Designing a Minibinder for a Sphingobacterium Lipocalin-like Protein

How can a small protein grip a surface where charged and oily side chains lie side by side? This site on a lipocalin-like protein from Sphingobacterium mixes acids and arginines with hydrophobic patches. Covering a patch releases water favorably, but covering a charge is costly unless a partner replaces the water it loses.

The target sequence: MKTRILCTLLIMGAVMIGKAQEKTEDIVGKWTVTKLVQQIPEGKDNPTVRTDSYKTGENVWQILKNGKASNKQKDRKSVKGYYVYVEDGKLYLTHKDAAANELYLLQLKDRQLLMYDVLAHDFDDANGYKSIHYLVKLKE

The starting 80-residue binder: MSMREVARRFKEENREALPGVRIKLLPKSPDLYEVQVFVKEESLEEAVREVYRFFEEPENMTVYRLSRGKYLIIFQARER

All structures and outcomes here are computed predictions, not measurements, and real binding may differ. Each variant is built on the current lead and compared with it. Substitutions are always in the binder, and the partners named for them are in the target.

What does Arg8Lys do in the binder's first helix, where arginine has no steady target contact?

Prediction: The modelled interface is about the same. Lysine finds no steady partner either, and the starting design remains the current lead.

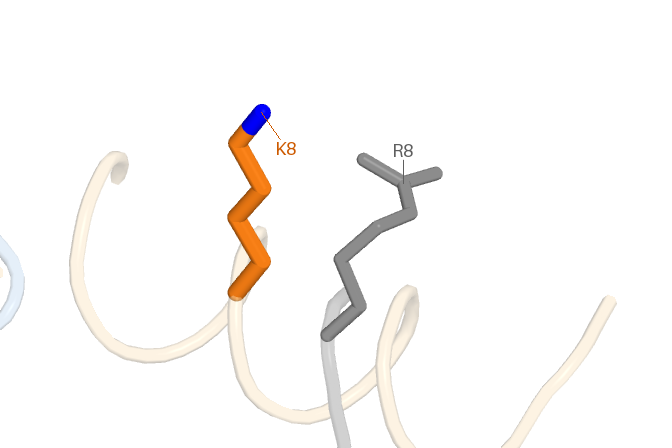
Arg8Lys is shown with the old side chain gray and the new orange; target residues, blue when drawn, are too distant here. Dashes in these pictures mark polar contacts in a single prediction; the description keeps to bonds found in a majority of the models.

Does Arg65Ala matter, given that this third-strand arginine only grazes the target's Pro41?

Prediction: Little change is expected, and it is not kept. Alanine also just brushes Pro41.

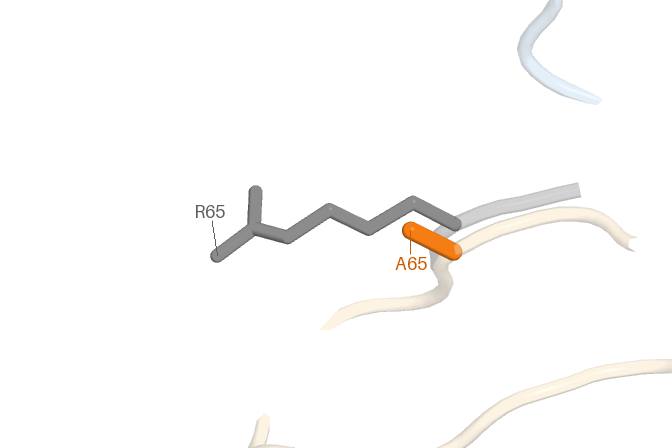
Arg65Ala is shown, with no target residue near enough to draw.

On the first strand, binder Leu26 rests against target Leu36. What follows from Leu26Ile?

Prediction: The substitution is expected to help and enters the current lead. Isoleucine still meets Leu36, while binder Lys24 gains a hydrogen bond to target Tyr129 and binder Pro27 settles against target Gln73. Isoleucine's preference for strands may adjust this segment.

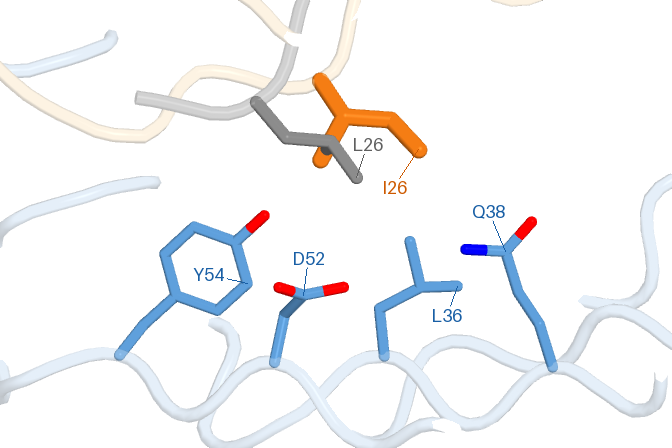
Leu26Ile appears with target Leu36, Gln38, Asp52 and Tyr54.

What about Ala77Ser, at a fourth-strand position without steady target contact?

Prediction: It makes no appreciable difference and is left behind. The added hydroxyl finds no lasting target partner.

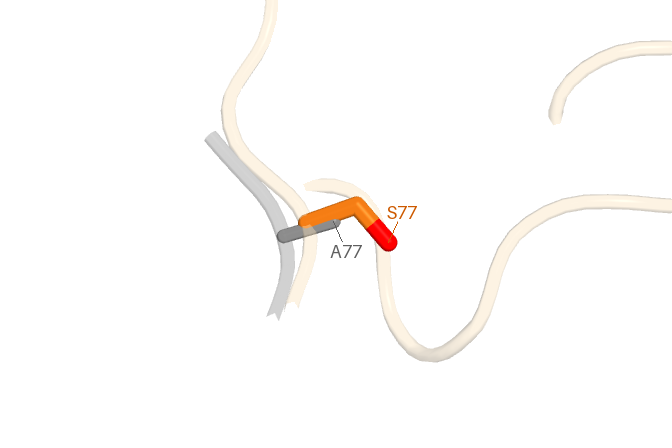
Ala77Ser is shown, with no target residue within drawing range.

First-strand Arg22 pairs with target Asp117, touches Leu119 and hydrogen-bonds to the Asn101 backbone; second-strand Lys40 has no steady partner. How do Arg22Tyr and Lys40Arg fare together?

Prediction: The modelled interface improves, and both are carried forward. Tyrosine lies against Asn101, Leu119, Ala120 and Phe123 and hydrogen-bonds to the Val118 backbone, while Arg40 pairs with Asp122. A ring plausibly suits this partly oily patch, though either substitution could be responsible.

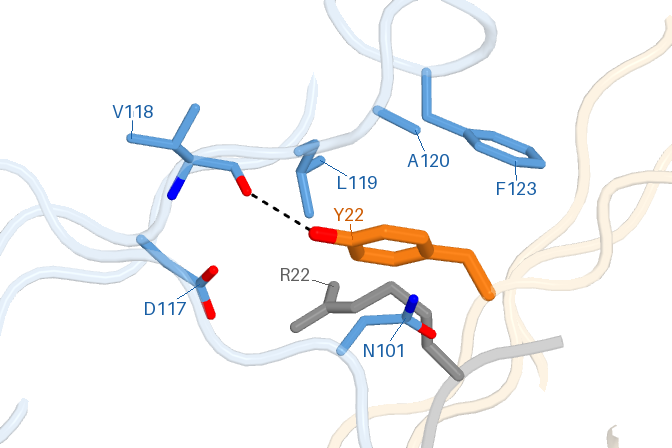
Arg22Tyr appears with target Asn101, Asp117, Val118, Leu119, Ala120 and Phe123.

First-strand Pro27 leans on the target's Gln73. What happens with Pro27Gly?

Prediction: This is expected to help, giving a new current lead. Glycine merely skims Tyr54 and Arg76, but binder Tyr22 gains a hydrogen bond to target Asp117. A freer backbone may let neighboring residues settle better.

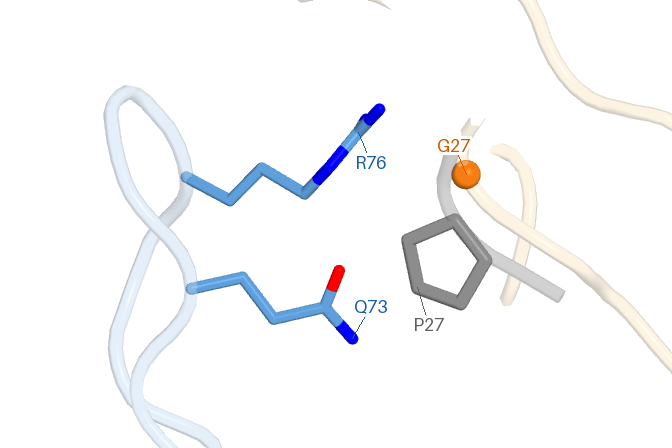
Pro27Gly appears with target Gln73 and Arg76.

In the binder's first helix, Arg4 now touches Val79, hydrogen-bonds to His95 and pairs with Glu102, while Arg8 pairs with Asp97 and touches Ala99. What comes of Arg4Pro and Arg8Ser, plus Glu79Lys at an unengaged loop position?

Prediction: The modelled interface deteriorates sharply, and the current lead stands. None of the new residues holds a target contact. Lost salt bridges are a likely cause, and proline may also disturb the helix.

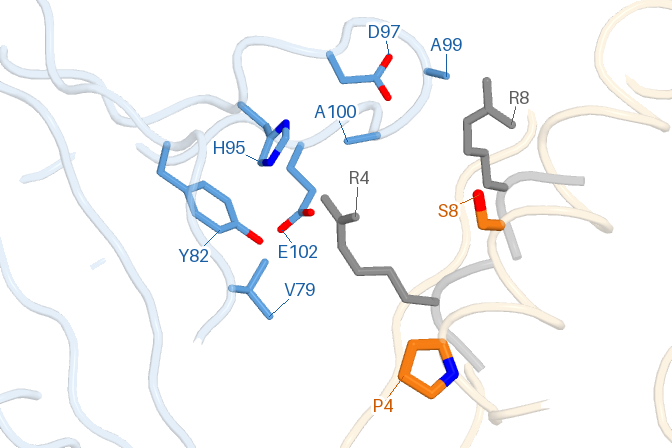
Arg4Pro and Arg8Ser appear with target residues including Val79, His95, Asp97 and Glu102.

Suppose those same acid-paired arginines undergo Arg4Leu and Arg8Phe. Add Tyr33Arg, at a second-strand tyrosine that touches and hydrogen-bonds to target Arg76. What then?

Prediction: The combination is expected to hurt greatly and is discarded. Neither hydrophobic residue keeps a steady contact, and Arg33 puts positive charge beside Arg76. Lost attraction and added repulsion may both contribute.

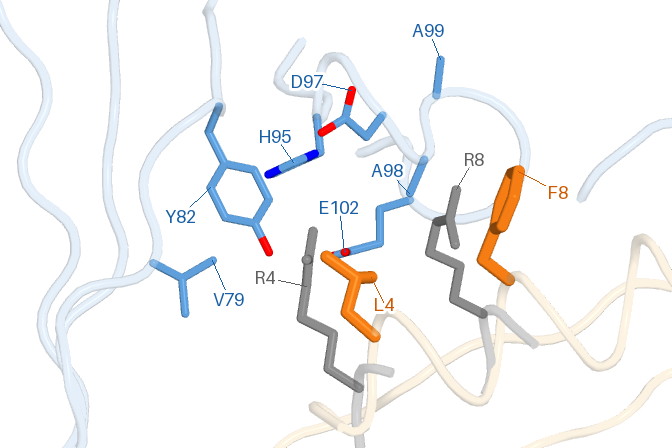
Arg4Leu and Arg8Phe appear with target residues including Val79, His95, Asp97 and Glu102.

On the binder's second strand, Leu32 grazes Arg76 and Phe38 sits against Ala120 and Tyr129. What do Leu32Val and Phe38Tyr bring?

Prediction: A large deterioration is modelled, so neither is kept. Both positions retain their partners, although binder Lys24 loses its hydrogen bond to target Ser131. Burying the new hydroxyl might be costly, but the contacts do not explain so large an effect.

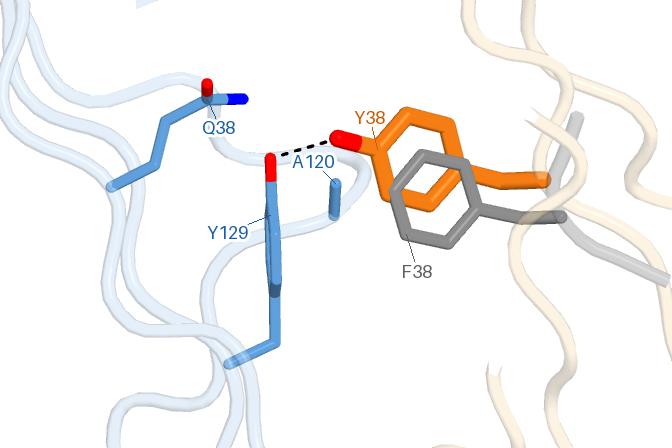
Phe38Tyr appears with target Gln38, Ala120 and Tyr129.

Second-strand Gln36 hydrogen-bonds to target Gln38 and Tyr129, and third-strand Tyr64 contacts target Ile40 and Glu42. How do Gln36Phe and Tyr64Phe compare?

Prediction: They come out roughly level with the current lead, which stays. Phe36 rests on Gln38, and Phe64 keeps both partners. Packing may offset the lost hydrogen bonds.

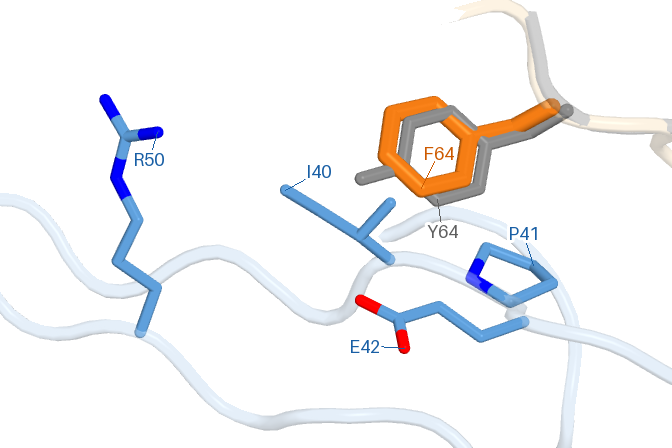
Tyr64Phe appears with target Ile40, Pro41, Glu42 and Arg50.

Binder Tyr22 now hydrogen-bonds to Asp117 and lies against it, Leu119 and Ala120. What does the reversal Tyr22Arg do alone?

Prediction: It is expected to hurt badly, and tyrosine stays. Arginine restores the Asp117 salt bridge and touches Asn101 and Leu119, but not Ala120. This suggests that a hydrogen-bonding ring fits here better than a flexible charge.

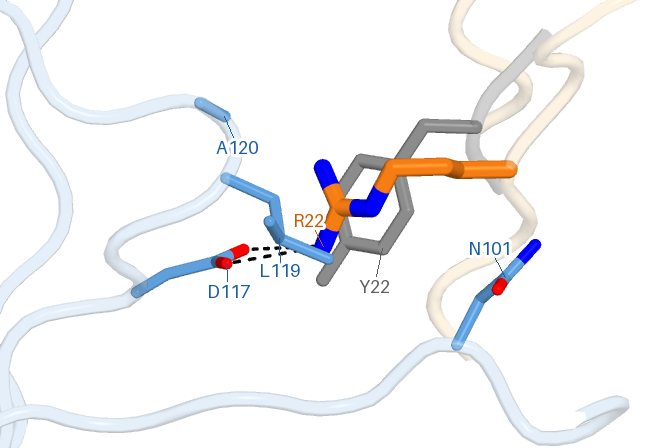
Tyr22Arg appears with target Asn101, Asp117, Leu119 and Ala120.

Binder Ile26 meets Leu36, loop residue Pro30 meets Asp75, and Phe38 meets Ala120 and Tyr129. Where do Ile26Arg, Pro30His and Phe38Ile take the design?

Prediction: The modelled interface deteriorates severely, and all are dropped. Arg26 bonds to Asp52 and Tyr54 but approaches positive Arg50, while binder Lys28 loses its own Asp52 bridge. His30 makes a backbone hydrogen bond to Arg76, and Ile38 loses Tyr129. Crowded charges and reduced packing may share the blame.

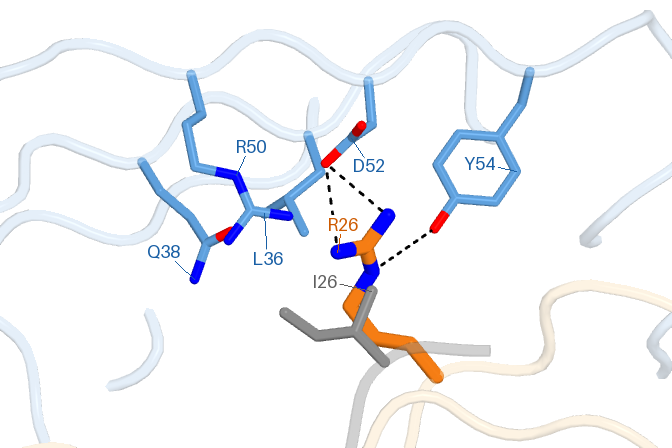
Ile26Arg appears with target Leu36, Gln38, Arg50, Asp52 and Tyr54.

And Pro30Asp by itself, replacing the proline that rests on target Asp75?

Prediction: It is expected to hurt and is not adopted. Aspartate makes a backbone hydrogen bond to Arg76, but gives up the packing and sets negative charge beside Asp75, probably an unfavorable exchange.

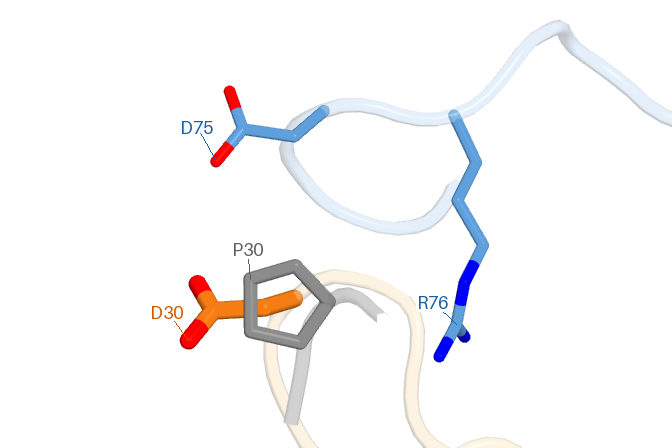
Pro30Asp appears with target Asp75 and Arg76.

First-strand Lys24 pairs with Asp117 and hydrogen-bonds to Ser131. Binder Arg8 still engages Asp97 and Ala99, and Pro30 touches Asp75. What results from Arg8Tyr, Lys24Arg and Pro30Ala?

Prediction: The current lead holds, as the modelled interface deteriorates. Arg24 keeps both partners and adds Tyr129, but Tyr8 retains only Ala99, and Ala30 trades Asp75 packing for a backbone bond to Arg76. Those losses may outweigh the gains.

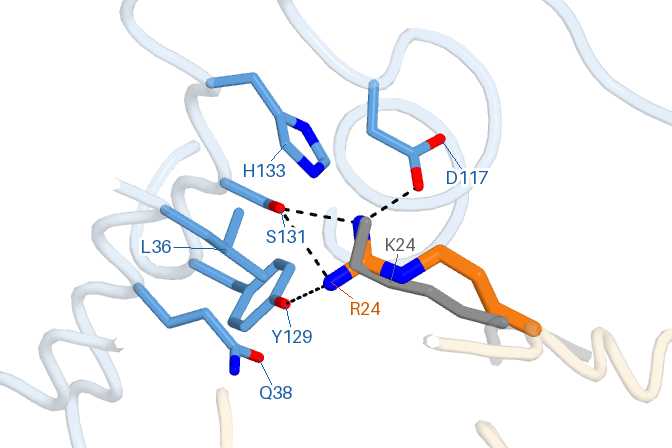
Lys24Arg appears with target residues including Asp117, Tyr129 and Ser131.

In the first helix, Arg8 engages Asp97 and Ala99, and Lys11 hydrogen-bonds to the target's Ala100 backbone; first-strand Ile23 has no steady partner. What about Arg8Lys, Lys11Leu and Ile23Val?

Prediction: Together they are expected to help, and all are kept. Lys8 preserves the salt bridge and lies against Asp97 and Ala99, Leu11 brushes Ala99, Ala100 and Asn101, and Val23 stays unengaged. Leucine's helix preference might contribute, but no single substitution can be credited.

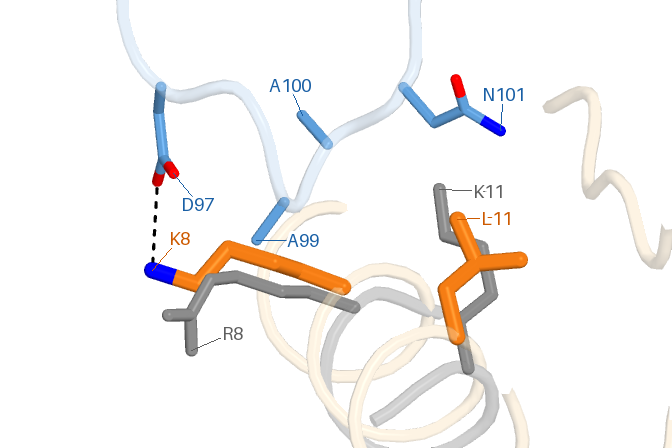
Arg8Lys and Lys11Leu appear with target Asp97, Ala99, Ala100 and Asn101.

Second-strand Leu32 only skims target Arg76. What does Leu32Phe change?

Prediction: The modelled interface is essentially unaltered, so leucine stays. The larger ring also scarcely reaches Arg76.

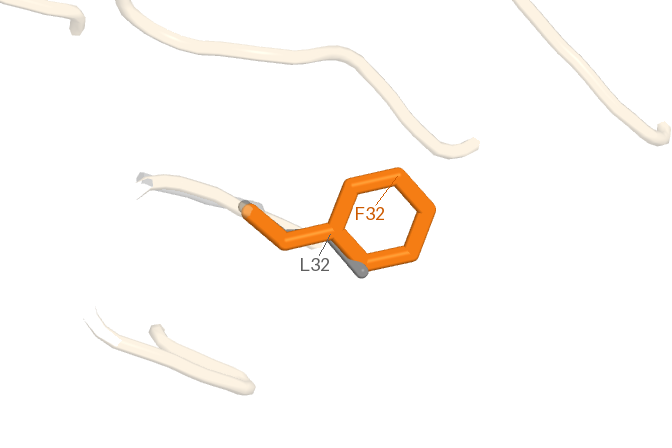
Leu32Phe is shown, with no target residue close enough to include.

The best design carries Arg8Lys, Lys11Leu, Arg22Tyr, Ile23Val, Leu26Ile, Pro27Gly and Lys40Arg. It is predicted to be far better than the start, with a confidently modelled interface.

Its sequence: MSMREVAKRFLEENREALPGVYVKLIGKSPDLYEVQVFVREESLEEAVREVYRFFEEPENMTVYRLSRGKYLIIFQARER

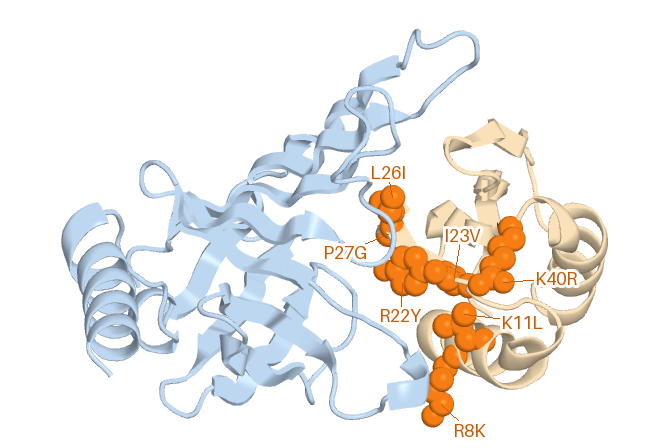
The final complex shows the target in pale blue and the binder in pale orange, with changed side chains as orange spheres.

What, then, does this target want? The predictions favor positive side chains at binder positions 4 and 8, facing target Glu102 and Asp97, although these charges were only removed alongside other substitutions. On the strands, they favor tyrosine at 22 against target Asp117, Leu119 and Ala120, isoleucine at 26 against target Leu36, and glycine at 27. The favored design also retains binder Phe38 on target Ala120 and Tyr129, binder Tyr33 on target Arg76, and salt bridges from binder Lys24, Lys28 and Glu34 to target Asp117, Asp52 and Arg50, respectively.

The predictions argue against returning arginine to position 22 or putting an acid in place of Pro30. With less certainty, since the substitutions came in groups, they also discourage replacing Phe38, stripping the charges from positions 4 and 8, and adding positive charge beside the target's Arg50 or Arg76.